# Designing a minibinder against a bacterial DUF4065 domain-containing protein

The target is a bacterial DUF4065 domain-containing protein.

Target sequence: MKALYVAKYILAKCTNDGHPISNLQLQKILYYIQYEFLTKYDEPLFEDDFEAWKFGPVIPSIYYKYCAGGSLKIISNDNADEDFNDLYLNQKYVIDEIVEKQRIKYPWNLVNEVHKKNKAWDKVFSQGAGSGKIIQQKDIKENGF

Starting binder: SLTLEDLVNQDDLPPEEQFDELEELMKEIMEEAGGDFENFDDEEMEKYYSPDEIIIINKYLIYLFYLEGKKKQQ

Backbone model:
Amino acid sequence: MKALYVAKYILAKCTNDGHPISNLQLQKILYYIQYEFLTKYDEPLFEDDFEAWKFGPVIPSIYYKYCAGGSLKIISNDNADEDFNDLYLNQKYVIDEIVEKQRIKYPWNLVNEVHKKNKAWDKVFSQGAGSGKIIQQKDIKENGF
Amino acid sequence: SLTLEDLVNQDDLPPEEQFDELEELMKEIMEEAGGDFENFDDEEMEKYYSPDEIIIINKYLIYLFYLEGKKKQQ
Repeated sequence: MKALYVAKYILAKCTNDGHPISNLQLQKILYYIQYEFLTKYDEPLFEDDFEAWKFGPVIPSIYYKYCAGGSLKIISNDNADEDFNDLYLNQKYVIDEIVEKQRIKYPWNLVNEVHKKNKAWDKVFSQGAGSGKIIQQKDIKENGF
Repeated sequence: SLTLEDLVNQDDLPPEEQFDELEELMKEIMEEAGGDFENFDDEEMEKYYSPDEIIIINKYLIYLFYLEGKKKQQ
């Protein structure tokens, strides 16, 4: 499915839970989710690619959708329980557990975790030489964290 | 001019004309603690920085993340 659909679910859940998140947190949470589906279910949840940016993996279309307005937190008007029927209940369960665990971390720690030396992001970013390059799903599965 | 109190109480990113002041404030916070900005986990953050400083450090990171996207749009 499209990563934007999953992103909208995450934002709806976080707003509905009284814990809205930033674009930076959203990107890192999407990366954790994709890693989980690739490693535990041997398939991606979404087909959109991450690029290696300076502050970690980013899906550019989602980044640019939510970077306007200068706000630190993204507010959703959607209903996480009613508006996301294309996600199966077992998918929502996995997403919810990851979101609840990761949204309480400082953004700083989320960035440090994806920056681990010799992991997928680090190898692709290559101290700047690979900025904007795609991080392959194979590399995320084998070496994401 | 920007202060820690101003940045802690703002829900939005500072305007671009204040970015140099924000960067200078961040240098002072990091130098005071003597830590390596890139290597801190949550426990180290709480060991070296006050709650207000942690808020500012994380807002600054979000600001840098915003600037990265603007540079790529050039």

All structures and binding outcomes here are computed predictions, and none has been tested by experiment.

## Mutant 1

Changing binder Phe37 to Trp and Glu68 to Arg makes predicted binding far weaker, so the starting design stays. Phe37, in a loop, originally rests against target Trp108. Glu68, in helix 4, lies against target Trp53 and Lys54 and hydrogen-bonds to the Lys54 backbone. The mutant cannot be placed reliably on the target, and this pairing doesn't reveal which substitution is responsible.

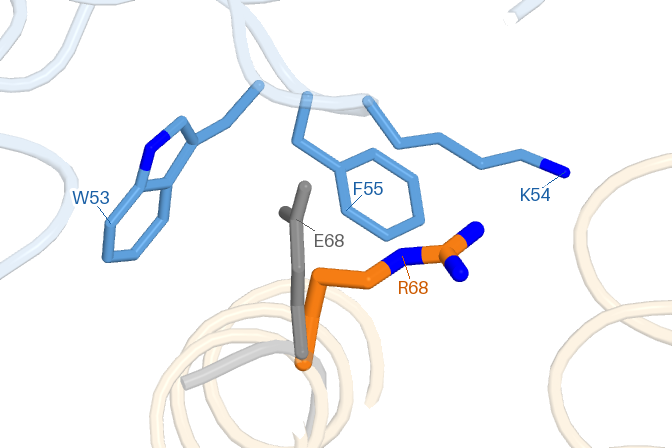
Binder Glu68 to Arg beside target Trp53, Lys54 and Phe55, with the old side chain gray, the new one orange and target residues blue. The close-ups each come from a single predicted structure, whose polar contacts are dashed; the description keeps to bonds found in a majority of the models.

## Mutant 2

Asn58 to Gln, in binder helix 4, scores about level with the start and is not kept. Asn58 touches target Pro107 and hydrogen-bonds to the Trp108 backbone. The longer glutamine gives up that bond but spreads across target Tyr106, Pro107 and Trp108, which may be a roughly even trade.

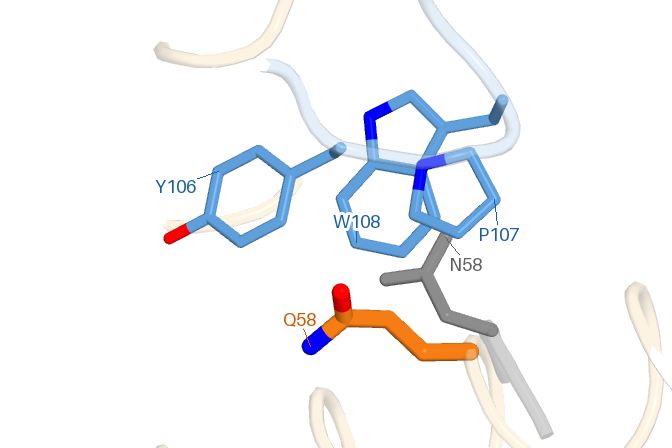
Binder Asn58 to Gln beside target Tyr106, Pro107 and Trp108.

## Mutant 3

Glu46 to Arg, in binder helix 3, leaves predicted binding essentially unchanged and is set aside. Glutamate packs against and hydrogen-bonds to target Tyr106, whereas arginine only grazes it. That contact seems to contribute little.

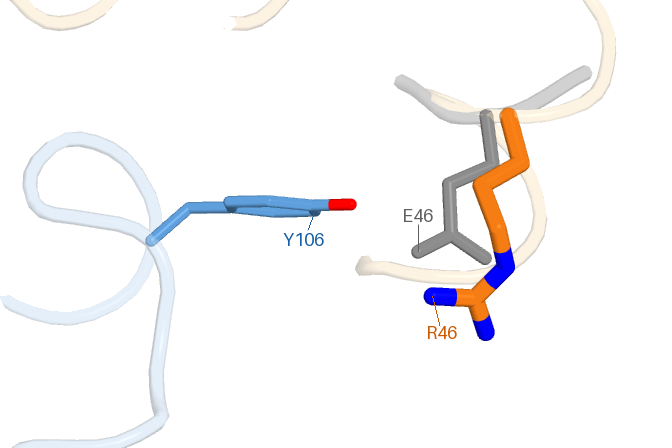
Binder Glu46 to Arg beside target Tyr106.

## Mutant 4

With Leu13 to Thr and Glu68 to Gly, the binder underperforms in silico, and both are dropped. Leu13 normally sits in a loop against target Gly70 and Leu72. Threonine offers less hydrophobic surface, while glycine removes the side chain facing target Trp53 and Lys54 and tends to destabilize helices. Either could matter, but the modeled complex is too uncertain to show new contacts.

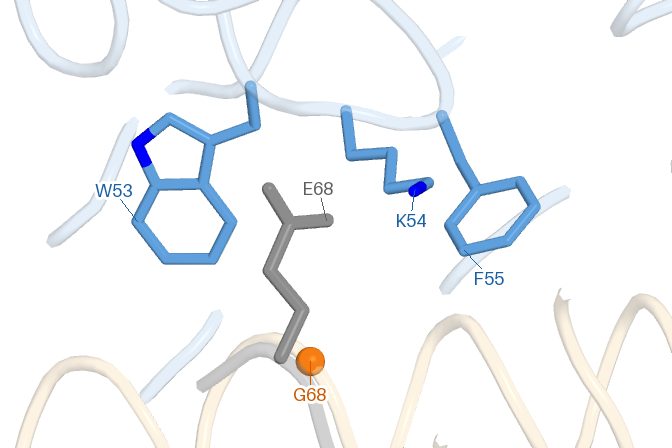
Binder Glu68 to Gly beside target Trp53, Lys54 and Phe55.

## Mutant 5

A binder carrying only Glu68 to Arg is predicted to bind far more weakly, so Glu68 stays. Again no dependable binding arrangement emerges. A plausible reason is that glutamate suits the backbone and positive charge of target Lys54, which arginine would repel. This substitution is enough to account for mutant 1, leaving the effect of Trp37 unknown.

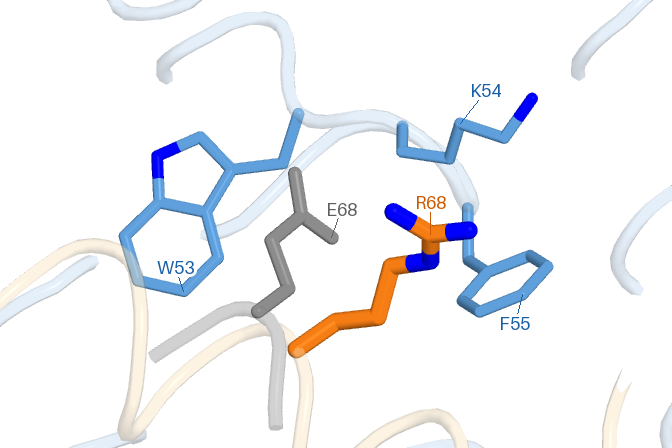
Binder Glu68 to Arg with target Trp53, Lys54 and Phe55.

## Mutant 6

Glu38 to Gln and Asp42 to Gln together make no real difference to the binder's score, and neither is kept. Loop residue 38 goes from brushing target Trp108 and Asn112 to bonding with Asn112 through its backbone. Residue 42, in helix 3, still meets target Tyr106 but loses Asn109. Neither negative charge looks essential, though the effects could cancel.

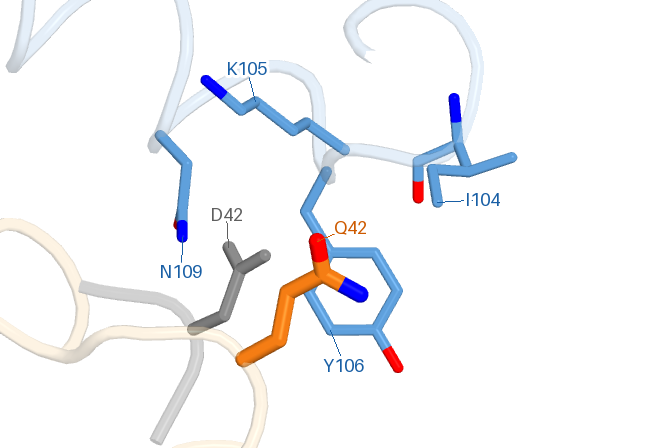
Binder Asp42 to Gln beside target Ile104, Lys105, Tyr106 and Asn109.

## Mutant 7

The binder with Phe65 to Tyr and Lys72 to Glu scores below the start and is discarded. In helix 4, Phe65 nestles among target Asn23, Leu24, Gln27, Val58 and Tyr63, while Lys72 lies on target Trp53 and hydrogen-bonds to Ser131. An added hydroxyl might crowd the pocket, or the shorter, acidic glutamate might miss lysine's partners. Without a trustworthy model of the complex, both remain guesses.

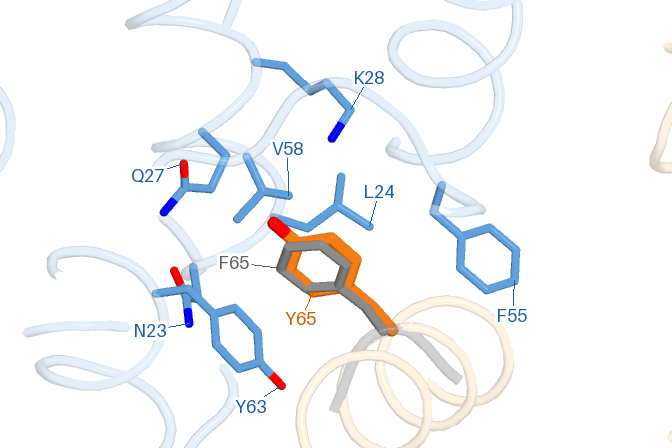
Binder Phe65 to Tyr among target residues including Asn23, Leu24, Gln27, Val58 and Tyr63.

## Mutant 8

Phe40 to Met outperforms the starting binder in silico and becomes the best design so far. Either loop residue bonds to target Asn112 through its backbone. The gains are elsewhere: binder Glu38 now packs against target Trp108, and the backbone of binder Ile57 hydrogen-bonds to that tryptophan. Flexible methionine may let its neighbors settle around the ring.

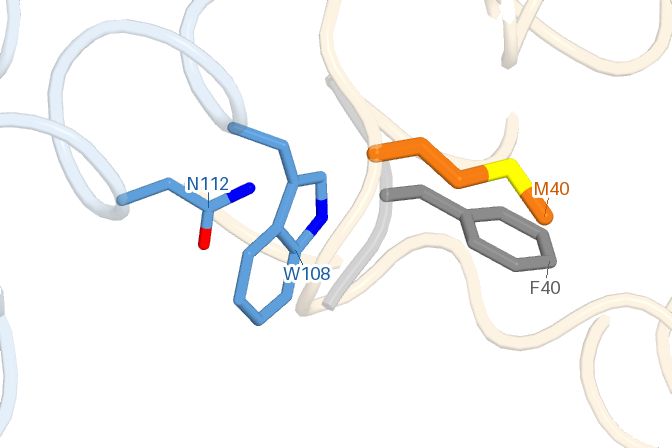
Binder Phe40 to Met beside target Trp108 and Asn112.

## Mutant 9

Gly69 to Tyr, in binder helix 4, is inferior by the score, so glycine stays. The Gly69 backbone bonds to target Tyr63 and Tyr64. Tyrosine keeps only the first bond, though its ring touches both residues and Cys67. Binder Lys72 also loses target Ser131, and binder Gln73 loses Tyr64, suggesting that the bulk displaces the helix end.

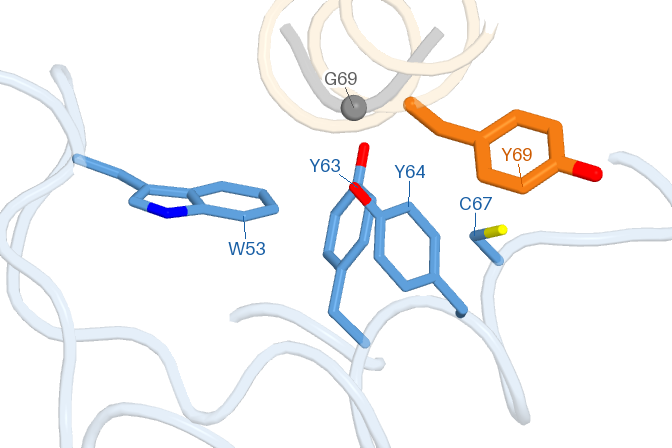
Binder Gly69 to Tyr beside target Trp53, Tyr63, Tyr64 and Cys67.

## Mutant 10

Predicted binding is stronger with binder Ile56 to Val and Tyr63 to Phe, and both are carried forward. Neither helix 4 position touches the target consistently, before or after. The contacts therefore don't explain the gain, and neither substitution can be credited alone.

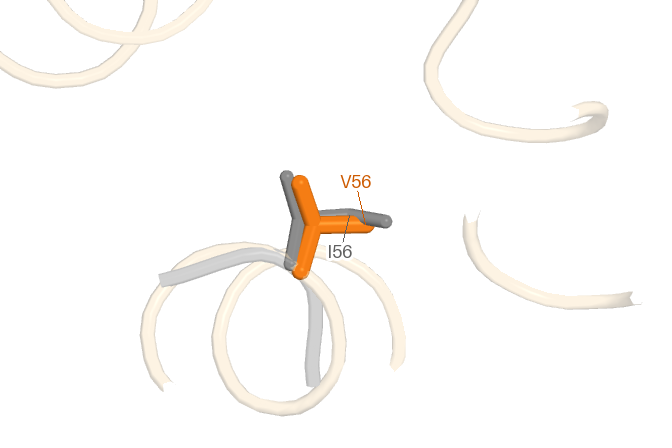
Binder Ile56 to Val, with no target residue close enough to draw.

## Mutant 11

Combining binder Met40 to Gln with Glu68 to Phe scores far below the best design so far, and both are rejected. The mutant finds no convincing position on the target. Phenylalanine cannot reproduce glutamate's hydrogen bond to the target Lys54 backbone, which fits the earlier losses at position 68, but removing Met40 may also contribute.

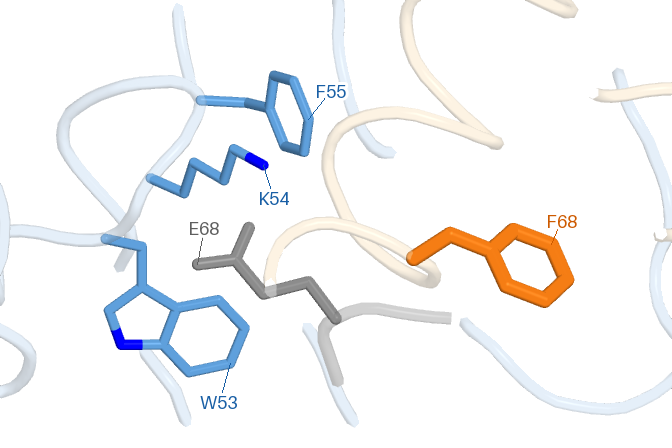
Binder Glu68 to Phe, laid onto the earlier design's pose, beside target Trp53, Lys54 and Phe55.

## Mutant 12

Asn58 to Gln, tried in the updated binder, weakens predicted binding and is dropped. Glutamine adds target Tyr106 to the existing Pro107 contact. However, target Trp108 loses its packing with binder Met45 and its bond to Ile57, although it gains a bond to Phe37. This substitution was neutral in mutant 2, so its cost apparently depends on the surrounding sequence.

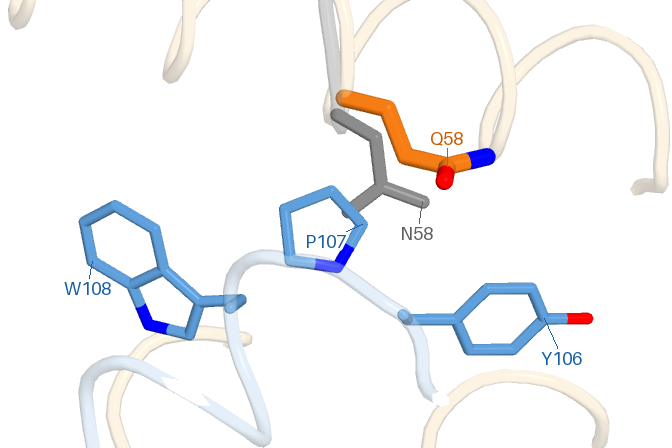
Binder Asn58 to Gln with target Tyr106, Pro107 and Trp108.

## Mutant 13

Phe37 to Arg underperforms in silico, so the binder keeps Phe37. Arginine still lies against target Trp108 and adds a backbone hydrogen bond to it. Other contacts appear too, but binder Glu38 stops packing against Trp108, and binder Leu13 loses its bond to target Gly70 and its contact with Leu72. Those losses may outweigh the gains.

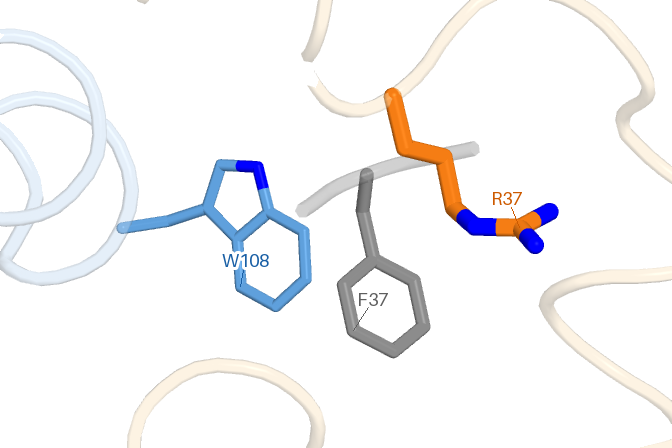
Binder Phe37 to Arg beside target Trp108, with the old binder laid onto the new pose.

## Mutant 14

Pro15 to Asp scores about the same as the best design so far and is not adopted. This binder loop position makes no lasting target contact with either side chain, which is consistent with the result.

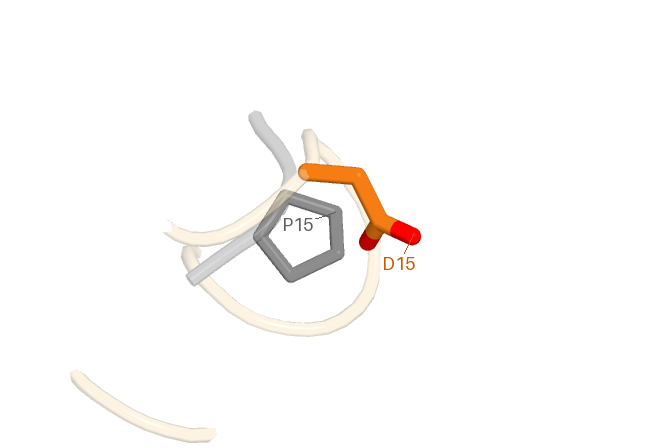
Binder Pro15 to Asp, with no target residue near enough to show.

## Mutant 15

With Phe19 to Ile and Ile62 to Glu, the binder is predicted to bind more tightly, and both are kept. Position 19, in helix 2, has no persistent target contact either way. In helix 4, Ile62 touched target Leu72, whereas Glu62 hydrogen-bonds to target Ser22 and lies against Leu24 and Ser71. That bond may offset contacts that binder Leu13 and Lys59 lose with the target's Gly70 to Leu72 loop, though Ile19 could also be helping.

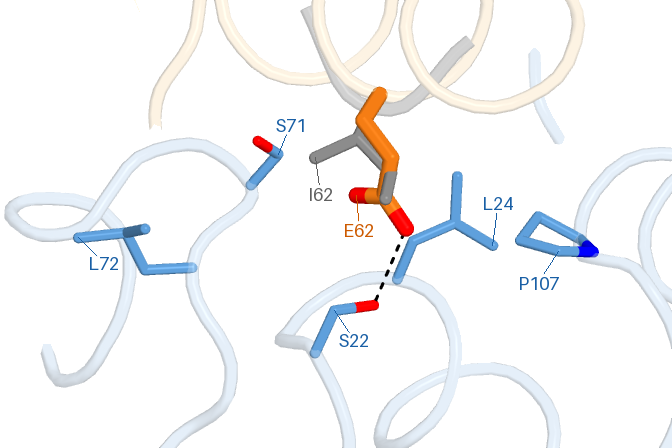
Binder Ile62 to Glu beside target Ser22, Leu24, Ser71, Leu72 and Pro107.

## Mutant 16

Binder Asp12 to Asn plus Met45 to Tyr gives weaker predicted binding, and neither is retained. Loop residue 12 still touches target Leu72, and residue 45, in helix 3, still meets target Tyr106 and Trp108. Binder Asp42 loses contact with target Lys105, but that small change doesn't clearly explain the drop.

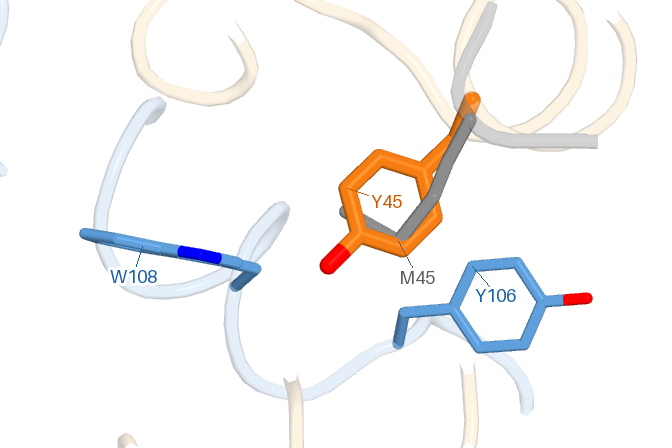
Binder Met45 to Tyr beside target Tyr106 and Trp108.

## Mutant 17

Met40 to Pro is far inferior by the score, so the binder keeps methionine. Proline preserves the backbone bond to target Asn112 and itself touches Trp108. However, binder Phe37 and Glu38 both come off Trp108, and Glu38 loses its bond to Asn112. Proline's constrained backbone probably reshapes the loop at its neighbors' expense.

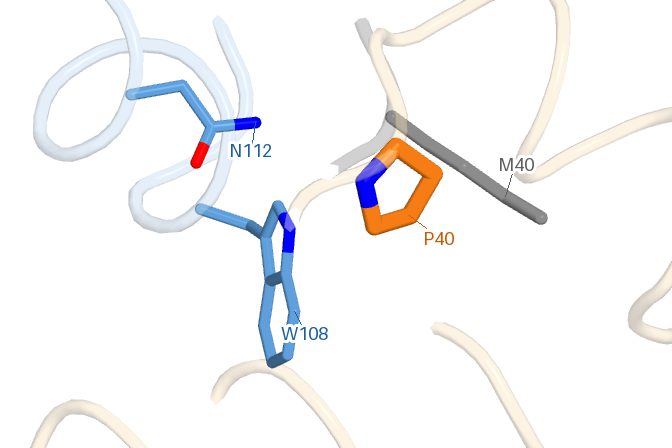
Binder Met40 to Pro beside target Trp108 and Asn112.

## Mutant 18

Leu22 to Phe, in binder helix 2, scores above the best design so far and is carried forward. Neither side chain steadily engages the target, and the only interface change is that binder Asp42 leaves target Lys105. The larger ring might improve the binder's internal packing, but the contacts offer no explanation.

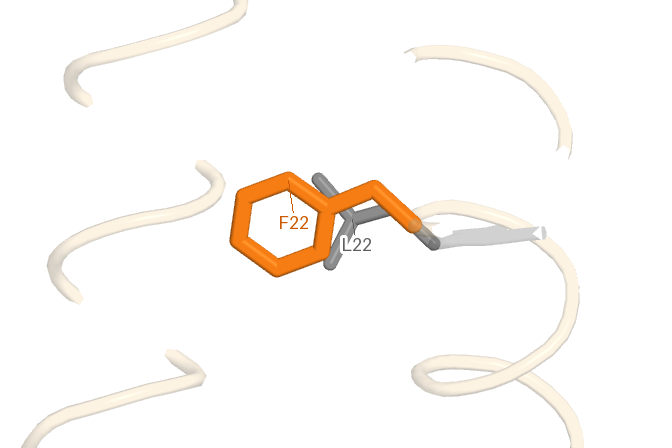
Binder Leu22 to Phe, with no target residue within drawing range.

## Mutant 19

Asp12 to Gln with Leu13 to Ile makes the binder superior by the score, and both are kept. Asp12 only skimmed the target, while Gln12 hydrogen-bonds to target Ser71. Ile13 retains the backbone-to-backbone bond with target Gly70 and adds packing against Gly70 and Leu72. Target Leu72 also gains a backbone-to-backbone bond with binder Asp11 and contact with binder Lys59. Together, the substitutions appear to seat the two loops more snugly.

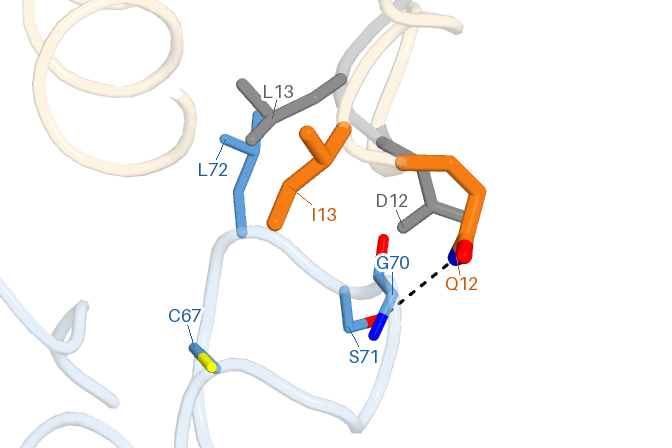
Binder Leu13 to Ile and Asp12 to Gln beside target Cys67, Gly70, Ser71 and Leu72.

## The resulting design

Mutant 19 is the best overall, with far stronger predicted binding than the start and a confidently modeled interface. Its new residues are Gln12, Ile13, Ile19, Phe22, Met40, Val56, Glu62 and Phe63.

Final binder: SLTLEDLVNQDQIPPEEQIDEFEELMKEIMEEAGGDFENMDDEEMEKYYSPDEIIVINKYLEFLFYLEGKKKQQ

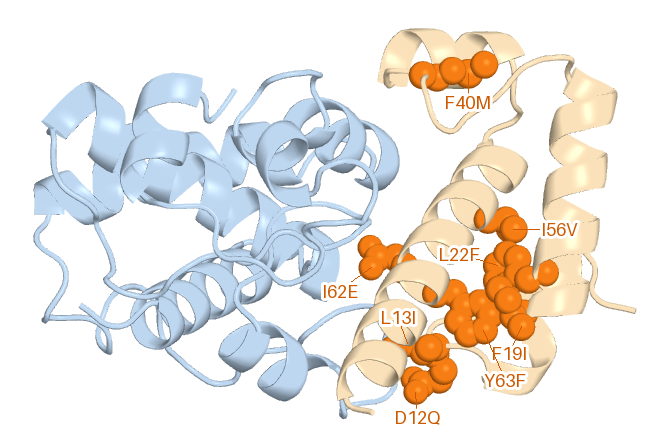
The final complex, with the target pale blue, the binder pale orange and side chains that differ from the start as orange spheres.

## What this target wants from a binder

The predictions favor an interface built on binder helix 4. Hydrophobic Leu61, Leu64 and Phe65 cover the surface around target Leu24 and Phe55, although none was varied alone. Glu68, facing target Trp53 and Lys54, is the clearest preference, since every mutant replacing it scores lower. The helix also does best with a small Gly69 and with Asn58. Glu62, reaching target Ser22, is favored as part of a pair.

Around target Trp108, the models prefer an aromatic Phe37 and a flexible, hydrophobic Met40 in the binder, with Met45 alongside. Against target Gly70 to Leu72, they favor backbone pairing supported by the binder's polar Gln12 and branched Ile13 together. Hydrophobic substitutions away from the interface, such as Phe22, can help too.

On the same computed evidence, avoid arginine at binder positions 68 and 37, proline at 40, tyrosine at 69 and glutamine at 58. Several of these make new contacts of their own while other residues lose theirs, so judge each substitution across the whole interface.